# Designing a nanobody against a DUF5063 protein

The surface this nanobody covers, on a DUF5063 domain-containing protein from Bacteroidota, is built from helices, short strands and loops. Aromatic side chains lie along the strands and loops, while the helices mix acidic, basic and hydrophobic ones. All structures and binding outcomes here come from prediction, and none is measured.

Target sequence: MSVDNIAKTKDFITFVDRARNFCTFLETHQNDNYKSFISDIQKQLIELYTFARTLPDFDLPDRDIAEIDISDDDIRDLLSFTRKRLRGPFYWIVFDPTDHSDTASVCGDLVDDLGDMYKDIKTFLTGFDDADDDVKQNALWHLKWSFDNHWNDHCMNAIYAIHYFLKHAD

Starting nanobody: QVQLVESGGGLVQPGGSLRLSCAASGFTFSDYIMNWYRQVPGQGLEWVTSINTWEFPYYADSVKGRFTVSRDNPKSTVSLQMNSLKPEDTGVYYCMAAGSGFGAGKHWGQGTQVTVSS

Numbering runs sequentially along each chain and follows no antibody scheme. Each variant makes one swap in the nanobody and is compared with the parent sequence, the best design up to that point.

## 1. S50Y

What happens when a CDR2 serine becomes tyrosine?

Result: Predicted affinity increases sharply. Serine touches only target F90, whereas tyrosine also lies against C107 and D109 and hydrogen-bonds to D109. Binder Y37, W47 and Y58 give up some contacts, while W54 and F102 gain some. The ring probably fills space that serine leaves empty. S50Y enters the parent sequence.

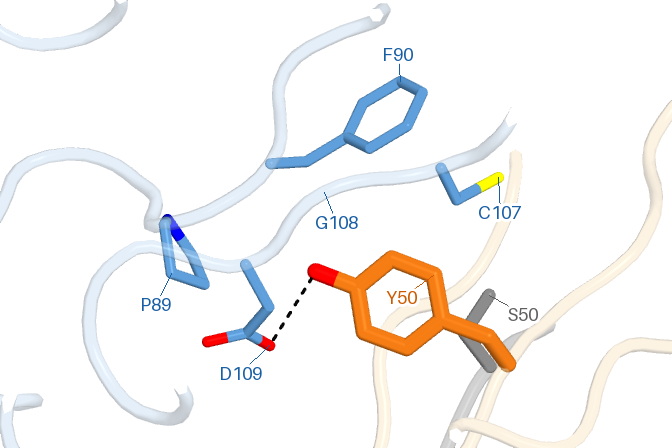
S50Y near target F90, C107 and D109, with the old side chain gray, the new one orange and target residues blue. These views use one predicted model apiece and draw its polar contacts as dashes; the discussion ignores those that don't recur across predictions.

## 2. E55D

Does the length of this CDR2 acid matter?

Result: Computed binding is essentially unchanged. Glutamate forms a salt bridge with target R76, which the shorter aspartate hardly reaches. The bridge therefore seems to contribute little. The parent sequence keeps E55.

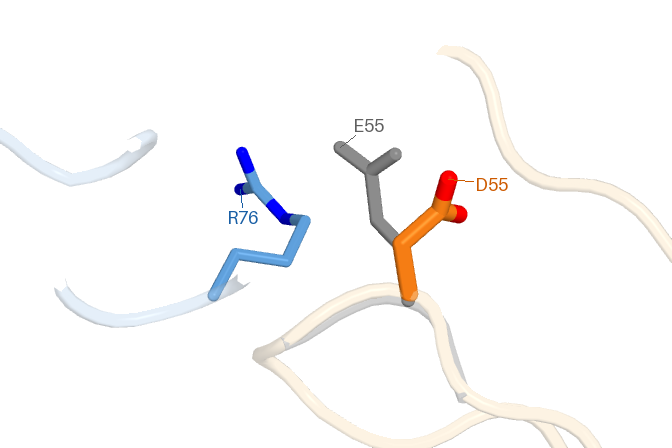
E55D beside target R76.

## 3. F56D

How does aspartate fare in place of a CDR2 phenylalanine?

Result: The swap is expected to hurt. Phenylalanine nestles among target R76, L79, S80, R83 and V111. Aspartate retains only R83, now through a salt bridge, and binder P57 loses its backbone hydrogen bond to that arginine. A charge pair apparently cannot repay the lost nonpolar packing, so F56 stays.

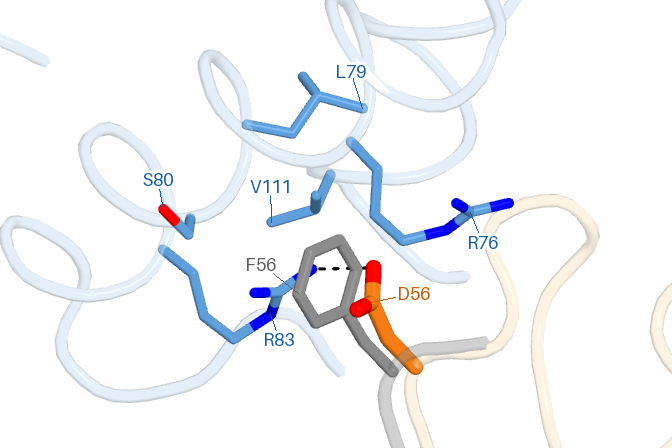
F56D among target R76, L79, S80, R83 and V111.

## 4. P57R

What follows from exchanging the CDR2 proline for arginine?

Result: Predicted affinity falls. Either residue makes a backbone hydrogen bond to target R83, and the arginine side chain adds no contact. The salt bridge from binder E55 to target R76 disappears, as does binder F102's contact with target W145. Proline may help by stiffening the loop, and it is retained.

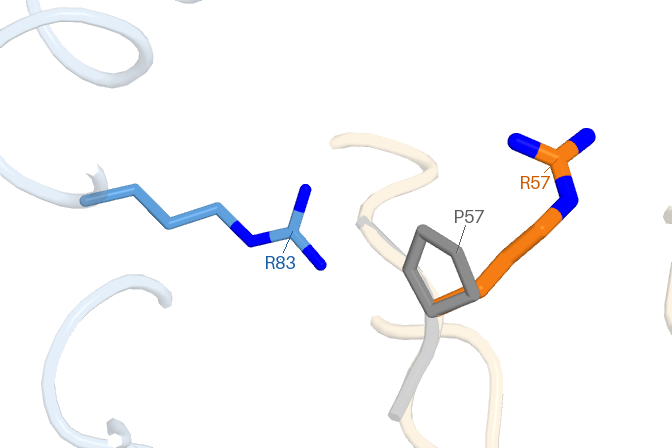
P57R next to target R83.

## 5. G99L

What does leucine do in place of this CDR3 glycine?

Result: Computed binding goes down. Both residues merely graze target F95. Farther along the loop, binder F102, A104 and K106 lose contacts with target W145, F95 and D102, respectively. This suggests that leucine disturbs the shape of CDR3, and G99 remains.

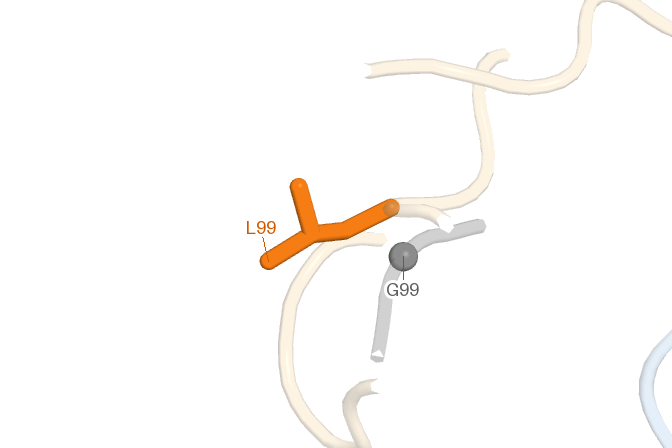
G99L, with no target residue near enough to draw.

## 6. S100R

How does a CDR3 serine compare with arginine?

Result: Arginine is predicted to stabilize the complex. In the parent sequence, serine only brushes target H150 and H154, while arginine extends across F95, D153 and H154. Binder K106 also replaces A104 against target F95. Greater reach is a plausible explanation, and the positive charge may suit the acidic surroundings. S100R joins S50Y in the parent sequence.

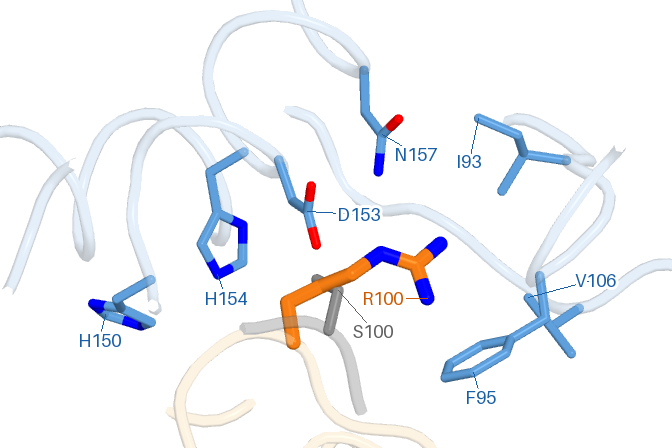
S100R with target F95, H150, D153 and H154.

## 7. Y50F

What is the hydroxyl of this CDR2 tyrosine worth?

Result: Predicted affinity holds steady. Phenylalanine loses the hydrogen bond to target D109 but still covers F90, C107 and D109. Binder Y58 picks up hydrogen bonds to target D109 and R83, which may compensate. The ring appears to matter more than the hydroxyl. Y50 stays.

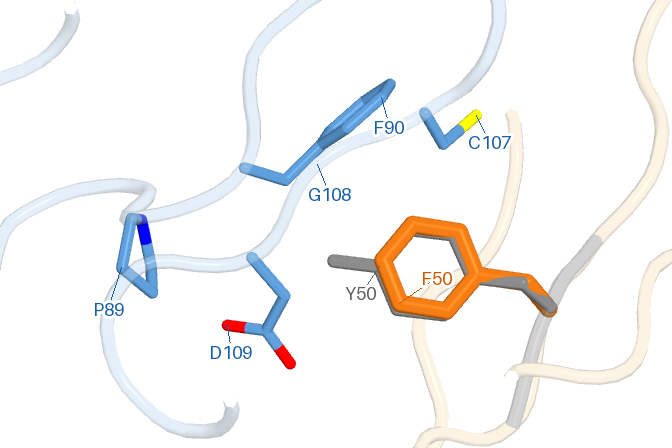
Y50F beside target F90, C107 and D109.

## 8. G101S

What is the effect of serine at this CDR3 glycine?

Result: Predicted affinity decreases steeply. Binder G101 and F102 both hydrogen-bond to target N149, backbone to backbone, and both lose that link. Binder R100 leaves target F95 and forms a salt bridge with D112. The loop seems to settle into a less favorable arrangement, so glycine is kept.

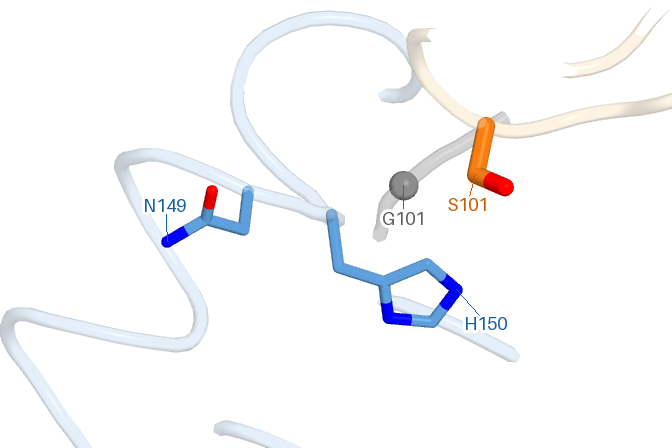
G101S near target N149 and H150.

## 9. Y50D

How does an acid compare with tyrosine at binder position 50?

Result: The swap is predicted to destabilize the complex severely. The ring's contacts with target F90, C107 and D109 vanish, and aspartate puts a negative charge close to D109. Lost packing and repulsion probably both contribute, despite new contacts from binder Y58. The parent sequence is unchanged.

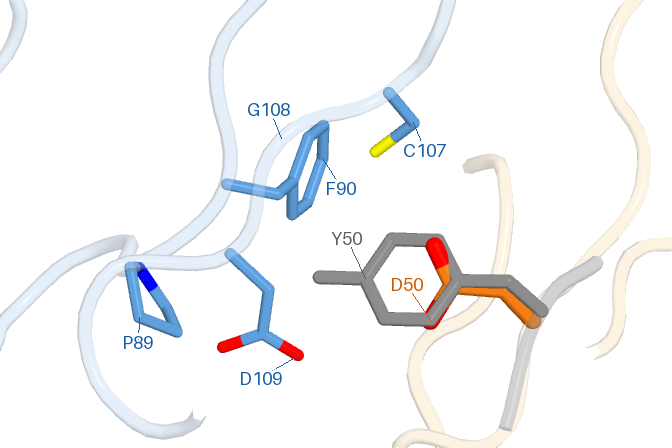
Y50D near target F90, C107 and D109.

## 10. N52Y

What happens when a CDR2 asparagine becomes tyrosine?

Result: Computed binding drops a long way. Asparagine fits against target D109 and D112 and hydrogen-bonds to D109. The variant cannot be placed reliably on the target, so its contacts are unknown. Crowding is a possible cause, and N52 is retained.

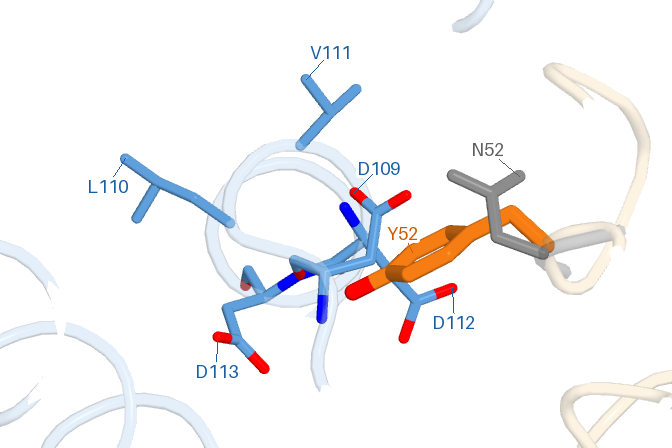
N52Y overlaid on the pose of the parent sequence, with target D109, V111 and D112.

## 11. W54Y

How does tyrosine compare with the CDR2 tryptophan?

Result: The swap is expected neither to help nor to hurt. Tyrosine gives up target D72 and K119 but keeps I75, L79, D112 and G115, along with hydrogen bonds to R76 and D116. New bonds to the target backbone at G115 and D116 may offset its smaller surface. W54 remains.

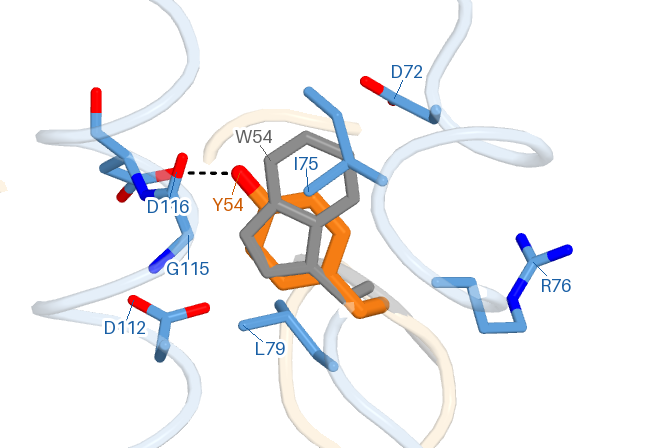
W54Y among target D72, I75, R76, L79, D112, G115 and D116.

## 12. Y50S

With R100 in place, what does a return to serine at binder position 50 do?

Result: Predicted affinity falls sharply. Serine touches target C107 but loses F90 and D109. Binder W47 also parts from target C107, and Y58 shifts from target F90 to D109. The ring still seems necessary to fill this site, and Y50 stays.

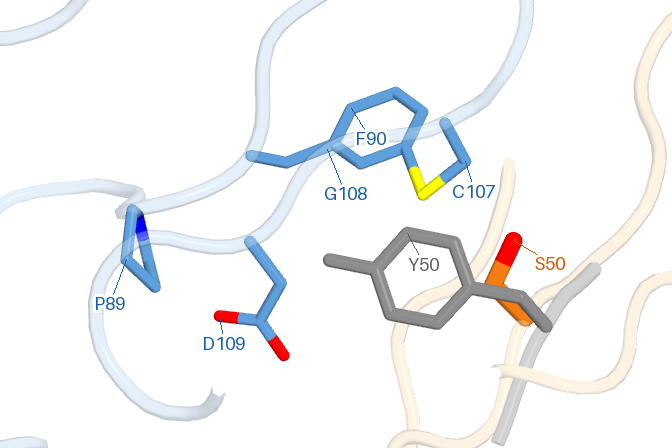
Y50S beside target F90, C107 and D109.

## 13. F56L

What changes with leucine in place of phenylalanine in CDR2?

Result: Leucine is expected to hurt a great deal. It touches only target R83, abandoning R76, L79, S80 and V111. Aspartate loses the same partners, so this hollow appears to need the reach of a flat ring, beyond simple hydrophobicity. F56 is kept.

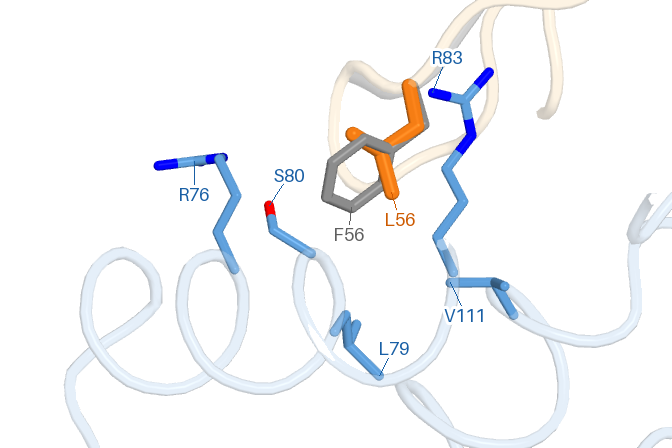
F56L among target R76, L79, S80, R83 and V111.

## 14. N52K

How does lysine fare at binder position 52?

Result: A large decrease in affinity is predicted. Lysine might seem a natural partner for target D109 and D112, which asparagine contacts, yet no trustworthy binding arrangement emerges. As with tyrosine, the side chain may be too big for the space. N52 stays.

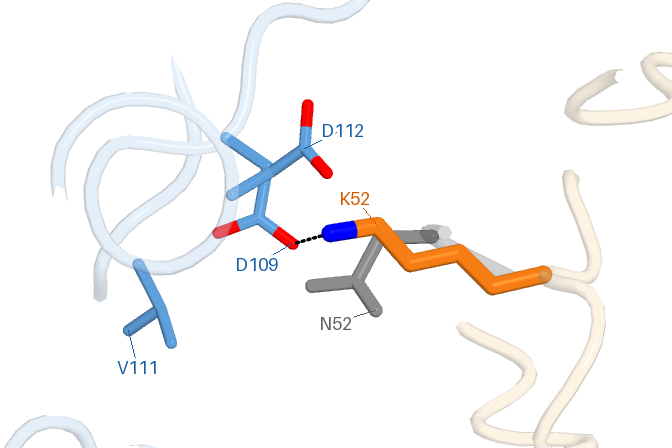
N52K near target D109, V111 and D112.

## 15. G101Q

What does glutamine do at position 101 of CDR3?

Result: Computed binding stays about level. Glutamine loses glycine's backbone bond to target N149 but rests against H150. Unlike serine, it spares the bond from binder F102 to target N149, which may explain the difference. Neither size nor the loss of glycine accounts for both outcomes. The parent sequence keeps G101.

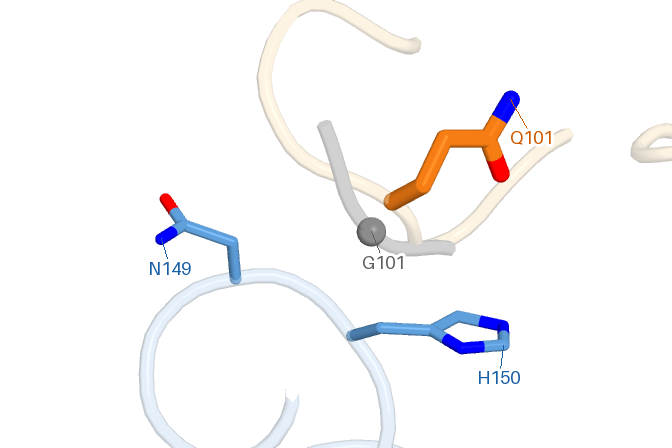
G101Q near target N149 and H150.

## 16. G105F

What comes of a phenylalanine later in CDR3?

Result: Predicted affinity barely moves. Like glycine, the ring only skims target F95, and contacts elsewhere are unaltered. Bulk that finds no partner seems to add nothing, so G105 remains.

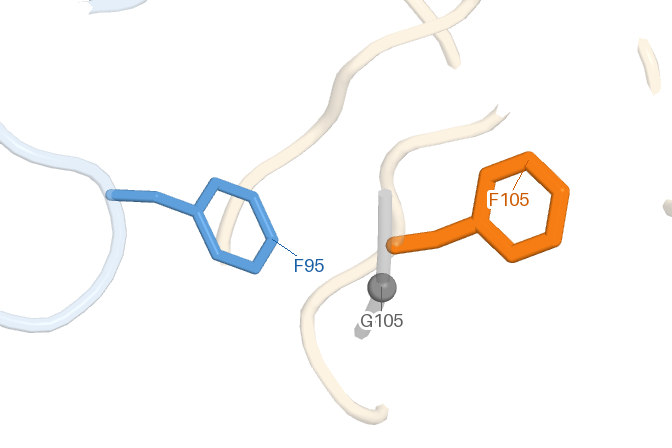
G105F with target F95.

## 17. Y50R

How does arginine compare with tyrosine at binder position 50?

Result: Computed binding goes down heavily. Arginine still touches target F90 and C107, but it loses D109 and forms no salt bridge with it. Binder W47 also loses target C107. A flexible, charged chain apparently fits less well than an aromatic ring. Y50 is retained.

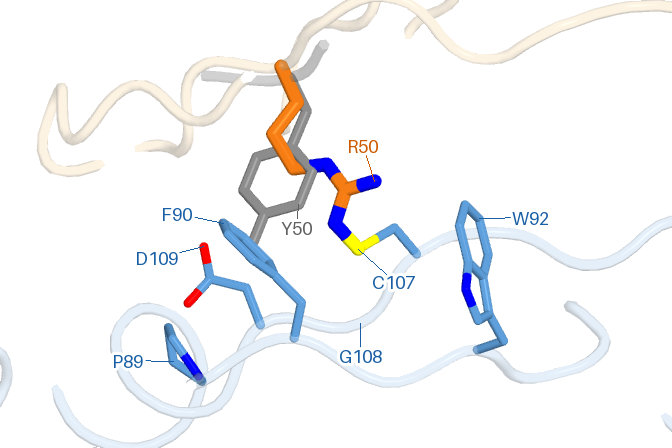
Y50R near target F90, W92, C107 and D109.

## 18. A98H

What happens when an alanine near the start of CDR3 becomes histidine?

Result: Predicted affinity rises. Alanine has no consistent contact with the target. Histidine reaches target F95, V106 and C107 and hydrogen-bonds to the C107 backbone. Its polar ring likely fills a gap while satisfying an exposed backbone group. A98H is carried forward.

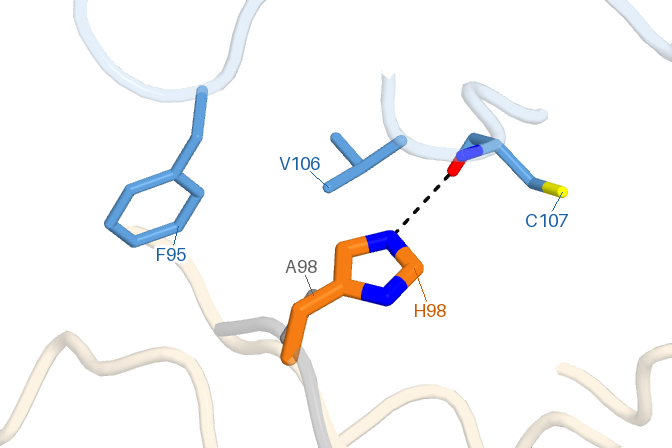
A98H beside target F95, V106 and C107.

## The final design

The best design is S50Y+A98H+S100R. Its predicted affinity is far above that of the starting nanobody, and its interface is modelled with confidence. In this complex, binder R100 also hydrogen-bonds to the target backbone at V94 and F95.

Final nanobody: QVQLVESGGGLVQPGGSLRLSCAASGFTFSDYIMNWYRQVPGQGLEWVTYINTWEFPYYADSVKGRFTVSRDNPKSTVSLQMNSLKPEDTGVYYCMAHGRGFGAGKHWGQGTQVTVSS

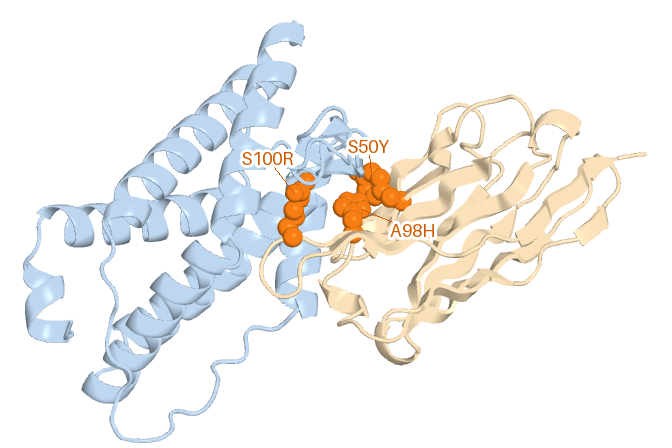
The final complex, with the target pale blue, the binder pale orange and the side chains that differ from the start as orange spheres.

## What this target wants

In CDR2, the predictions favor an aromatic ring at position 50, either tyrosine or phenylalanine, over target F90, C107 and D109. They favor phenylalanine at 56, against target L79 and V111, and accept tryptophan or tyrosine at 54. The compact asparagine at 52 and the proline at 57 are best kept, while either acid serves at 55.

In CDR3, they favor side chains that reach the area around target F95: histidine at 98 and arginine at 100. Glycine at 99 and glycine or glutamine at 101 suit the loop, and the backbone bond from binder F102 to target N149 appears worth protecting.

The predictions argue against serine or charged residues at binder position 50, tyrosine or lysine at 52, aspartate or leucine at 56, arginine at 57, leucine at 99 and serine at 101. Across this surface, a close fit seems to count for more than placing an opposite charge nearby.